Review of an antibody Fv against a bacterial leucine rich repeat variant

The starting design was an antibody Fv that sat across a largely helical face of a bacterial leucine rich repeat variant, with the heavy chain (HC) making most of the contact and the light chain (LC) resting on adjoining loops. All structures and effects here come from a structure prediction model, not from measurement, and real binding may differ.

Target: MGKRKTPEERADEERRYAGASTASSDDEFEPFFTDPNQAIRNVAALNPDASAAVLDRFADDRFWSVRIAVAEHPSTTRETLLRLLETDPRRRGVVHHAARERLEAEGVRFDEDGGIVAE

Starting design: VH: EVQLVESGGGLVQPGGSLRLSCAASGFFISVYTIHWVRQAPGKGLEWVASISPYEGTTSYADSVKGRFTISADTSKNTAYLQMNSLRAEDTAVYYCARSPFLPPTPYLKGRGTPIHYWGQGTLVTVSS VL: DIQMTQSPSSLSASVGDRVTITCRASQSISRGLAWYQQKPGKAPKLLIYSASLLQSGVPSRFSGSRSGTDFTLTISSLQPEDFATYYCQQHYSIPLTFGQGTKVEIK

Backbone model:
Amino acid sequence: MGKRKTPEERADEERRYAGASTASSDDEFEPFFTDPNQAIRNVAALNPDASAAVLDRFADDRFWSVRIAVAEHPSTTRETLLRLLETDPRRRGVVHHAARERLEAEGVRFDEDGGIVAE
Amino acid sequence: EVQLVESGGGLVQPGGSLRLSCAASGFFISVYTIHWVRQAPGKGLEWVASISPYEGTTSYADSVKGRFTISADTSKNTAYLQMNSLRAEDTAVYYCARSPFLPPTPYLKGRGTPIHYWGQGTLVTVSS
Amino acid sequence: DIQMTQSPSSLSASVGDRVTITCRASQSISRGLAWYQQKPGKAPKLLIYSASLLQSGVPSRFSGSRSGTDFTLTISSLQPEDFATYYCQQHYSIPLTFGQGTKVEIK
Repeated sequence: MGKRKTPEERADEERRYAGASTASSDDEFEPFFTDPNQAIRNVAALNPDASAAVLDRFADDRFWSVRIAVAEHPSTTRETLLRLLETDPRRRGVVHHAARERLEAEGVRFDEDGGIVAE
Repeated sequence: EVQLVESGGGLVQPGGSLRLSCAASGFFISVYTIHWVRQAPGKGLEWVASISPYEGTTSYADSVKGRFTISADTSKNTAYLQMNSLRAEDTAVYYCARSPFLPPTPYLKGRGTPIHYWGQGTLVTVSS
Repeated sequence: DIQMTQSPSSLSASVGDRVTITCRASQSISRGLAWYQQKPGKAPKLLIYSASLLQSGVPSRFSGSRSGTDFTLTISSLQPEDFATYYCQQHYSIPLTFGQGTKVEIK
């Protein structure tokens, strides 16, 4: 169990949340890729102003919730979505399916085994 | 493919009860917010209830609070709307709908996301 | 609760016309507004969210903009398949609330 947050720690988190939600240039997103708070990274990945490059970096986040935000973001590129897929069928979880659903909406076809049908 | 299929609508008398089901396929409901949205004949859209199974949280419109219960069975990938004490004004097409995942944080508490997917709807008629 | 006031309630237009629909929030909702299209007997379809972001697969003739608490959906050149009812919806906070709808009809 963690310690109760001080008023100063709480205020700092609120500032970082606000920064994540209002960032608009790629440089303004830089501190959020390594923010220790997964929820702050998630807010940054949900930011409508996040560019394709920013989202590609968040695609490497260790937490599935951040990676789902990337898969669902309209600025995320097809290349980034492809990297979110899981090749091992036994490991296909919520991130894989979110990325697949987005790829299907963009015209990518999948076979019965979950593989991409080449065009 | 994402699909949401509602069932359980029908004709019911005032004061009666009805349970709607929303069977989901192509995704895991456990990590998304599922809504019920209704539309009275010839009228606009009204949000009714939401469930976020990941958080175990529910929300209700004031017009249904205390009478309706939204729930989910993640093992069946199905959401439900239990409707009790039904009134004529509850007559509507009831849509099941999915929003994108929204992480549970104090900063986003009470926030919503757009509704990406809608089912076909099921008609509930409350009439004597 | 956040009230969404949509106007006009209906409009008549011809193929090729530029169509503008407006929606006003009763308080700040930041960019938390979506636009839906609904055809008779069908479920709503998401067009735009976060005020201006186009949903995947939606034609580029649809656009959204925000000025404060005033939001606009624009169809730059109306097509036959665009005759429908359009709803705005704030997705900023629970309870989620919708505008009353705008029916776009053939002139």

Numbering is sequential along each chain, and residues without an HC or LC label belong to the target. HC Val31, HC Tyr54 and HC Phe101 gathered around Trp64, while the long HC CDR3 loop reached over Val43 to Tyr17. Salt bridges joined HC Arg98 to Glu101 and LC Arg31 to Asp49. Each step was compared with the reference, the best design up to that point.

Step 1 made the substitution HC P100L in CDR3, where the proline only grazed Glu72. It was predicted to improve binding and was kept. The leucine packed against Glu72, probably helped by its longer reach. Nearby contacts shifted too: HC Tyr107 gained a hydrogen bond to Glu13, and HC Tyr32 lost its bond to Glu72.

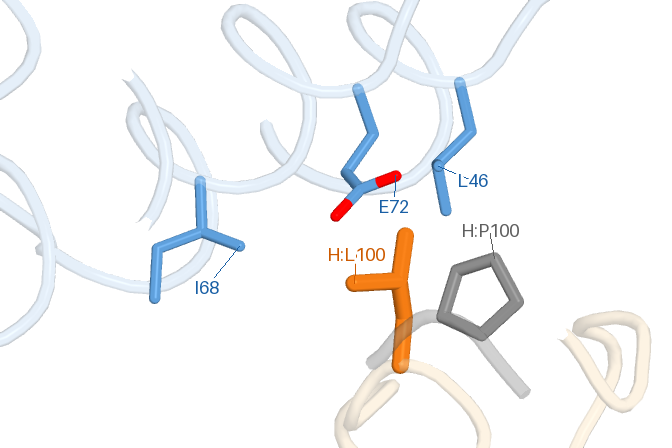
HC P100L beside Leu46, Ile68 and Glu72, with the old side chain gray, the new one orange and target residues blue. Here and below, any dashes link polar atoms that lie close in one sampled model; a bond that most other predictions lack is treated as absent in the text.

Step 2 tried HC L102F at a CDR3 leucine in light contact with Asn42, Val43 and Leu46. The variant was a far poorer predicted binder. It could not be placed reliably on the target, perhaps because the site had no room for a rigid ring.

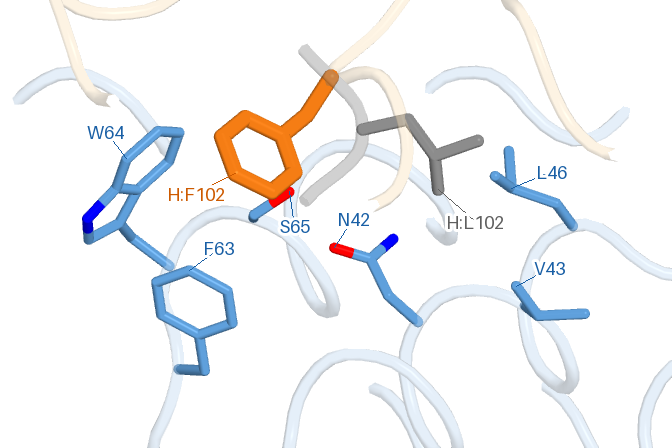
HC L102F laid onto the earlier pose, near Asn42, Val43 and Leu46.

Step 3 paired HC F28S in CDR1 with HC F101L in CDR3. The former phenylalanine had rested on Val94, the latter on Trp64 and Ser65. Together the substitutions were computed to be highly unfavorable, and the binding pose became uncertain. Lost aromatic packing was a plausible cause, at either site or both.

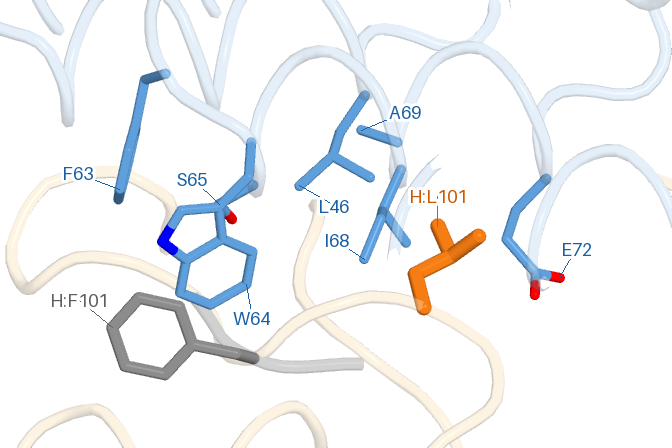
HC F101L laid onto the earlier pose, near Trp64, Ser65 and Ile68.

Step 4 introduced HC H116R near the end of CDR3, where histidine just brushed Glu72. This design was expected to be a stronger binder and became the reference. The arginine formed a salt bridge with Glu72, suggesting that a longer, reliably positive side chain suited this acidic spot. HC Leu108 also picked up contact with Val43.

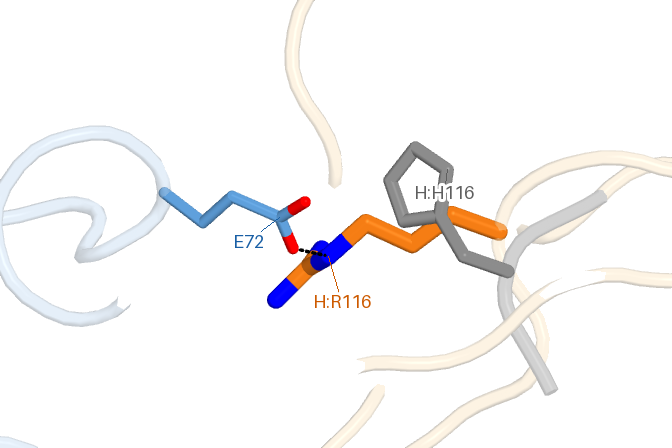
HC H116R beside Glu72.

In step 5, HC F101I replaced the ring lying against Trp64 and Ser65. It was predicted to impair binding severely. Isoleucine still reached Trp64 but not Ser65, so a short, branched side chain apparently could not stand in for the broad aromatic face.

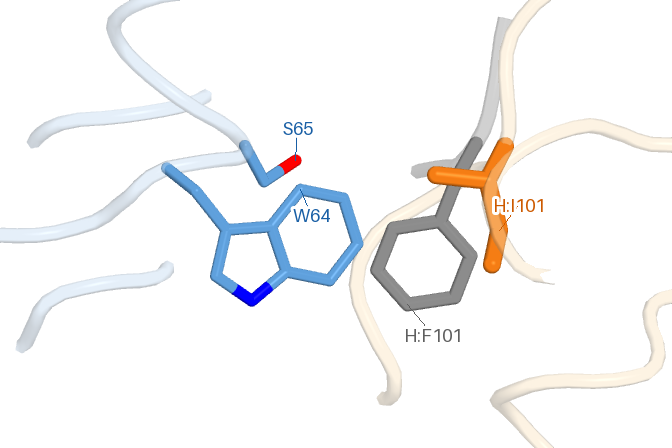
HC F101I with Trp64 and Ser65.

Step 6, HC L108W, enlarged a CDR3 residue that touched Tyr17 and Val43. The substitution was predicted to be neutral and was not kept. Tryptophan held only the Val43 contact, and HC Thr105 also left Tyr17, so the extra bulk seemed to add no useful packing.

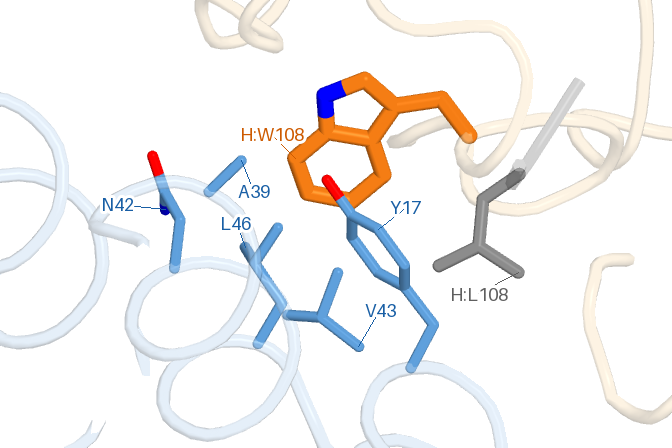
HC L108W near Tyr17, Val43 and Leu46.

Step 7 tested HC T105K at a CDR3 threonine resting on Tyr17. Predicted binding was about the same, and the reference stood. Lysine lay against both Tyr17 and Ala39 but formed no salt bridge, which may explain why its charge brought nothing.

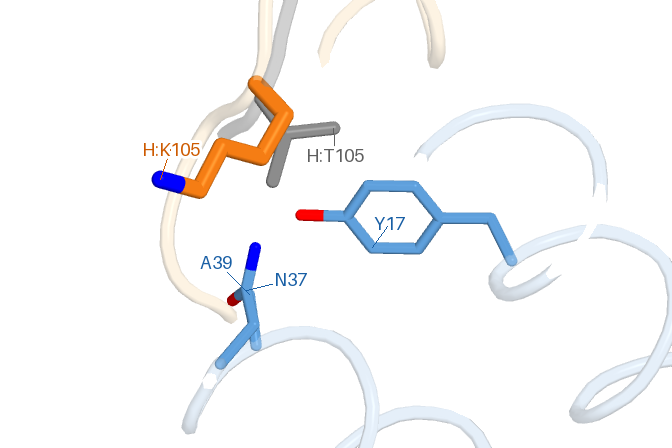
HC T105K with Tyr17, Asn37 and Ala39.

Step 8 combined HC L100W and HC L102I, at leucines contacting Glu72 and Leu46, respectively. The result was a poorer predicted binder. Tryptophan stayed on Glu72, while isoleucine had no lasting contact. HC Phe28 and HC Phe101 gained interactions, but contacts with Glu14, Tyr17 and Val43 were lost farther along CDR3. Either substitution might have unsettled the loop.

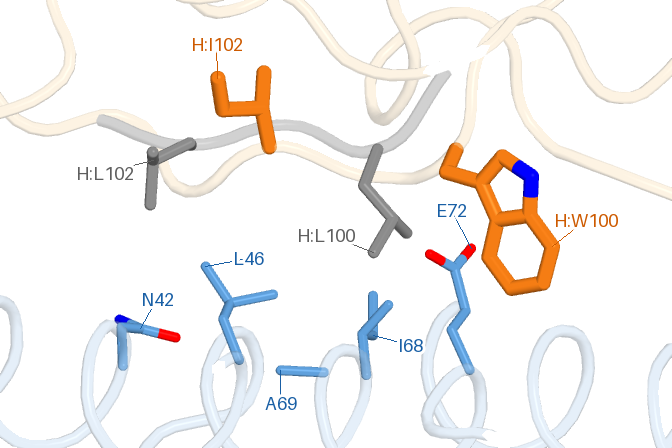
HC L100W and HC L102I near Asn42, Leu46 and Glu72.

Step 9 made HC R98I at the base of CDR3, where arginine by then bridged both Glu72 and Glu101. This was predicted to be strongly deleterious. No dependable pose emerged, probably because a hydrophobic side chain could not replace the charge pairing with those glutamates.

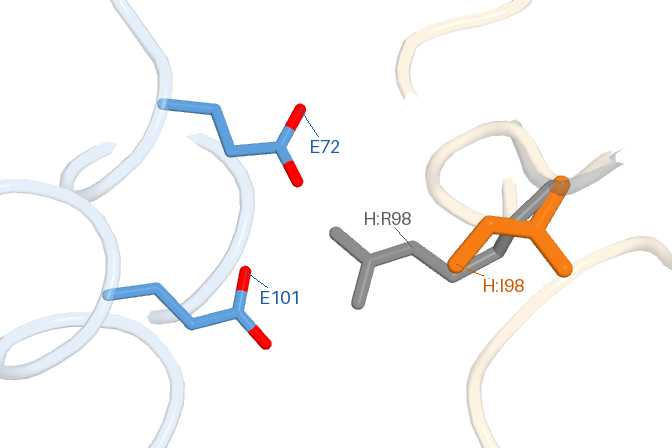
HC R98I laid onto the earlier pose, with Glu72 and Glu101.

Step 10 joined HC L102F to LC R31W in CDR1. The leucine had touched Leu46, and the arginine had lain on Pro48 while pairing with Asp49. The variant was expected to be a much weaker binder, and its placement was unresolved. HC L102F had been very unfavorable alone, so little could be inferred about the tryptophan.

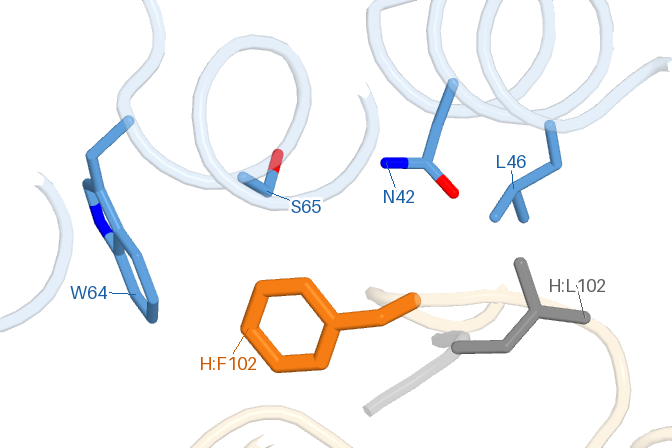
HC L102F near Asn42, Leu46, Trp64 and Ser65.

In step 11, HC Y107Q replaced a CDR3 ring lying across Glu13, Glu14 and Tyr17. The computed effect was neutral, and tyrosine was retained. Glutamine touched only Glu14, and HC Leu108 slipped off Val43, implying that the lost contacts contributed little.

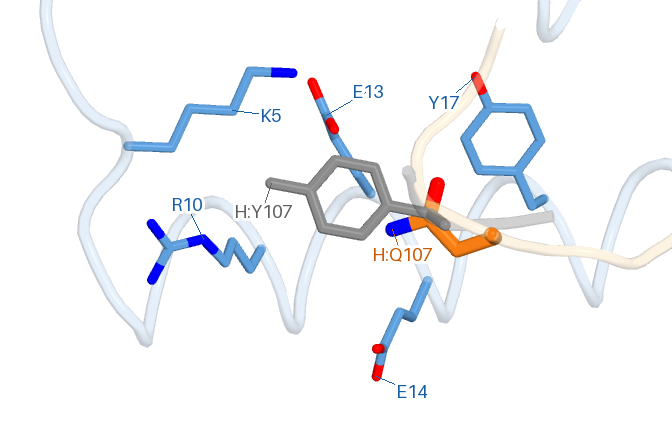
HC Y107Q beside Glu13, Glu14 and Tyr17.

Step 12 made HC R116K and LC R31Y, at the arginines paired with Glu72 and Asp49, respectively. The combination was computed to be very unfavorable. Lysine preserved the Glu72 salt bridge, whereas tyrosine kept only the packing against Pro48. Losing the Asp49 pairing was a likely cause, though the lysine could also have contributed.

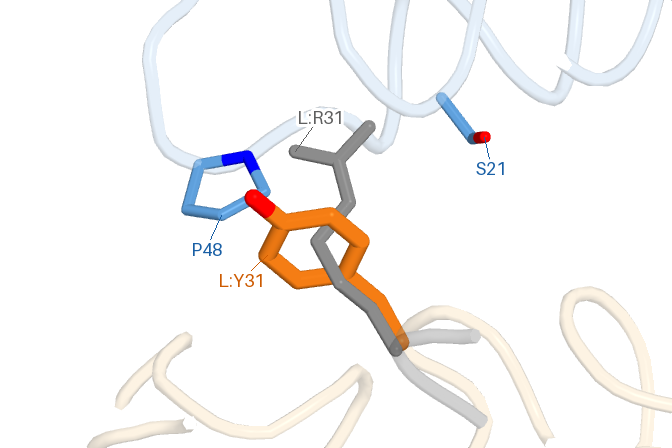
LC R31Y near Ser21 and Pro48, with the old binder laid onto the new pose.

Step 13 changed CDR2 with HC Y54E and HC T57S. The tyrosine had leaned on Trp64, and the threonine had no consistent partner. A weaker binder was expected from this pair. Glutamate still met Trp64 and serine stayed clear of the target, so the cost may have come from setting a charge against the indole ring.

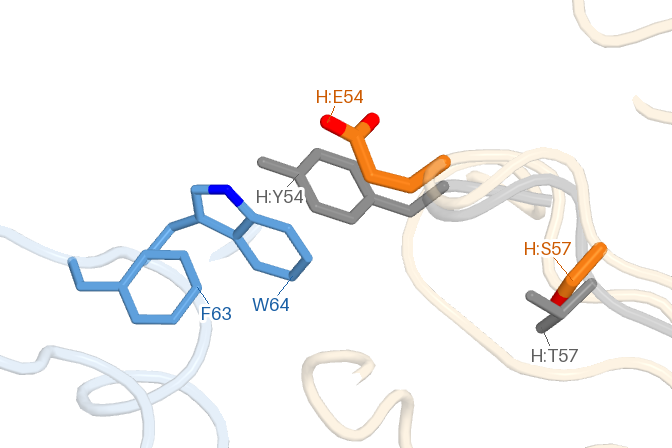
HC Y54E and HC T57S with Phe63 and Trp64.

Step 14 tried LC S50N in CDR2, where serine scarcely reached Pro48. It was predicted to leave binding essentially unchanged and was not adopted. Asparagine made no stable contact, although HC Leu108 gained one with Leu46. The position appeared peripheral.

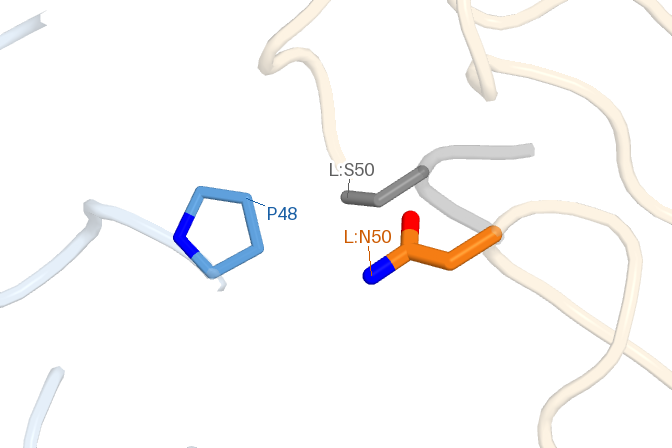
LC S50N beside Pro48.

In step 15, HC Y54M alone replaced the tyrosine against Trp64. This gave a far poorer predicted binder. Methionine still touched Trp64, but HC Phe101 lost contact with Ser65. As with glutamate, the missing ring may have mattered, though the contacts did not fully explain so large a loss.

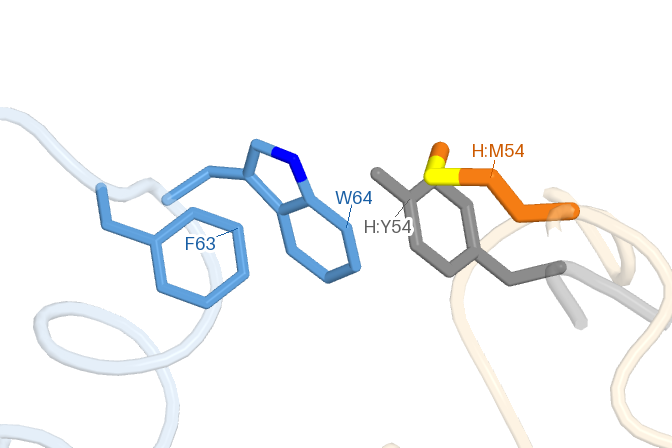
HC Y54M with Phe63 and Trp64.

Step 16 combined HC Y117N, at a CDR3 tyrosine skimming Glu101, with LC R31Q, at the arginine on Pro48 and Asp49. The pair was predicted to impair binding. Asparagine remained at the edge of Glu101, while glutamine disengaged from the target. The broken salt bridge was again a reasonable suspect, without being isolated.

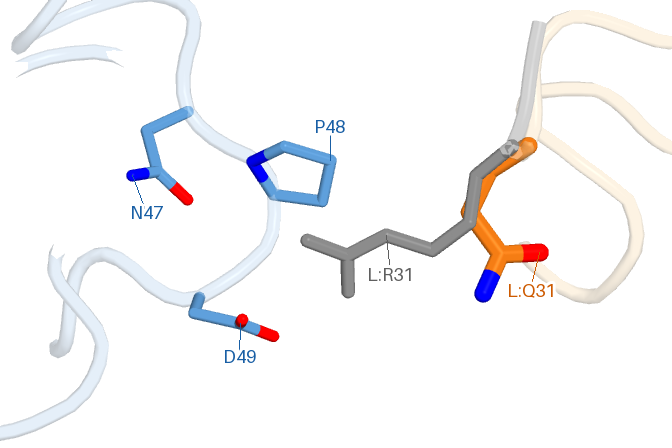
LC R31Q near Asn47, Pro48 and Asp49.

Step 17 made HC P106E and HC R111P in CDR3. The old proline had no persistent target contact, and the arginine only faintly met Ser21. The pair was predicted to be beneficial and entered the reference. HC Pro111 settled against Val43, while HC Glu106 stayed off the target. HC Tyr107 gained a hydrogen bond to Lys5, LC Arg31 gained one to the Ser21 backbone, and HC Leu108 traded Val43 for Glu14. HC Thr105 and HC Tyr107 both left Tyr17. Moving the proline may have reshaped the loop, but neither substitution could be credited alone.

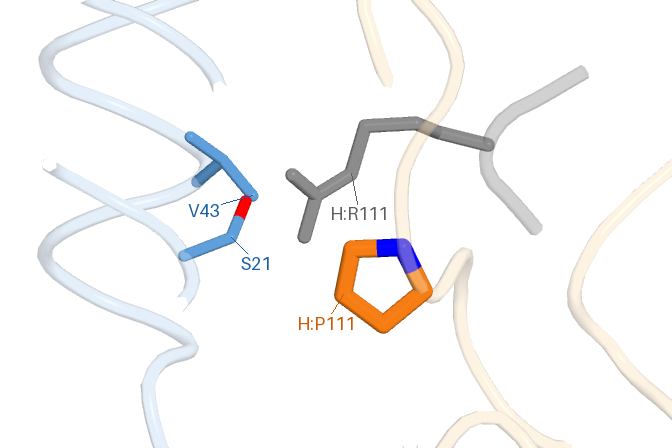
HC R111P near Ser21 and Val43, with the old binder laid onto the new pose.

That design was the best overall, carrying HC P100L, HC P106E, HC R111P and HC H116R. It was a far better predicted binder than the start, with a confidently modelled interface.

Final design: VH: EVQLVESGGGLVQPGGSLRLSCAASGFFISVYTIHWVRQAPGKGLEWVASISPYEGTTSYADSVKGRFTISADTSKNTAYLQMNSLRAEDTAVYYCARSLFLPPTEYLKGPGTPIRYWGQGTLVTVSS VL: DIQMTQSPSSLSASVGDRVTITCRASQSISRGLAWYQQKPGKAPKLLIYSASLLQSGVPSRFSGSRSGTDFTLTISSLQPEDFATYYCQQHYSIPLTFGQGTKVEIK

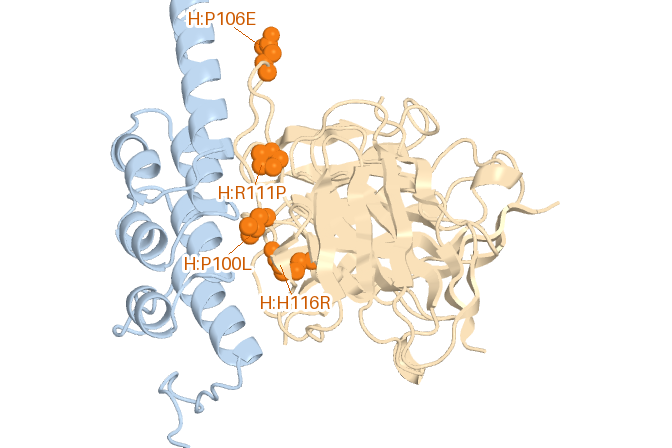
The whole final complex, with the target pale blue, the binder pale orange and side chains that differ from the start as orange spheres.

For this target, the predictions favored positive charge facing Glu72 and Glu101, supplied by HC Arg98 and HC Arg116, with HC Leu100 packed alongside. Around Trp64 they favored the aromatic rings of HC Tyr54 and HC Phe101, and beside Leu46 they favored HC Leu102 over phenylalanine. LC Arg31 opposite Asp49 appeared worth keeping, as did HC Glu106 with HC Pro111, although that evidence came only from paired substitutions. HC positions 105, 107 and 108 and LC position 50 each tolerated the one replacement tried. The predictions argued against removing the salt-bridging arginines, crowding HC position 102, or exchanging the rings at Trp64 for nonaromatic side chains, even hydrophobic ones.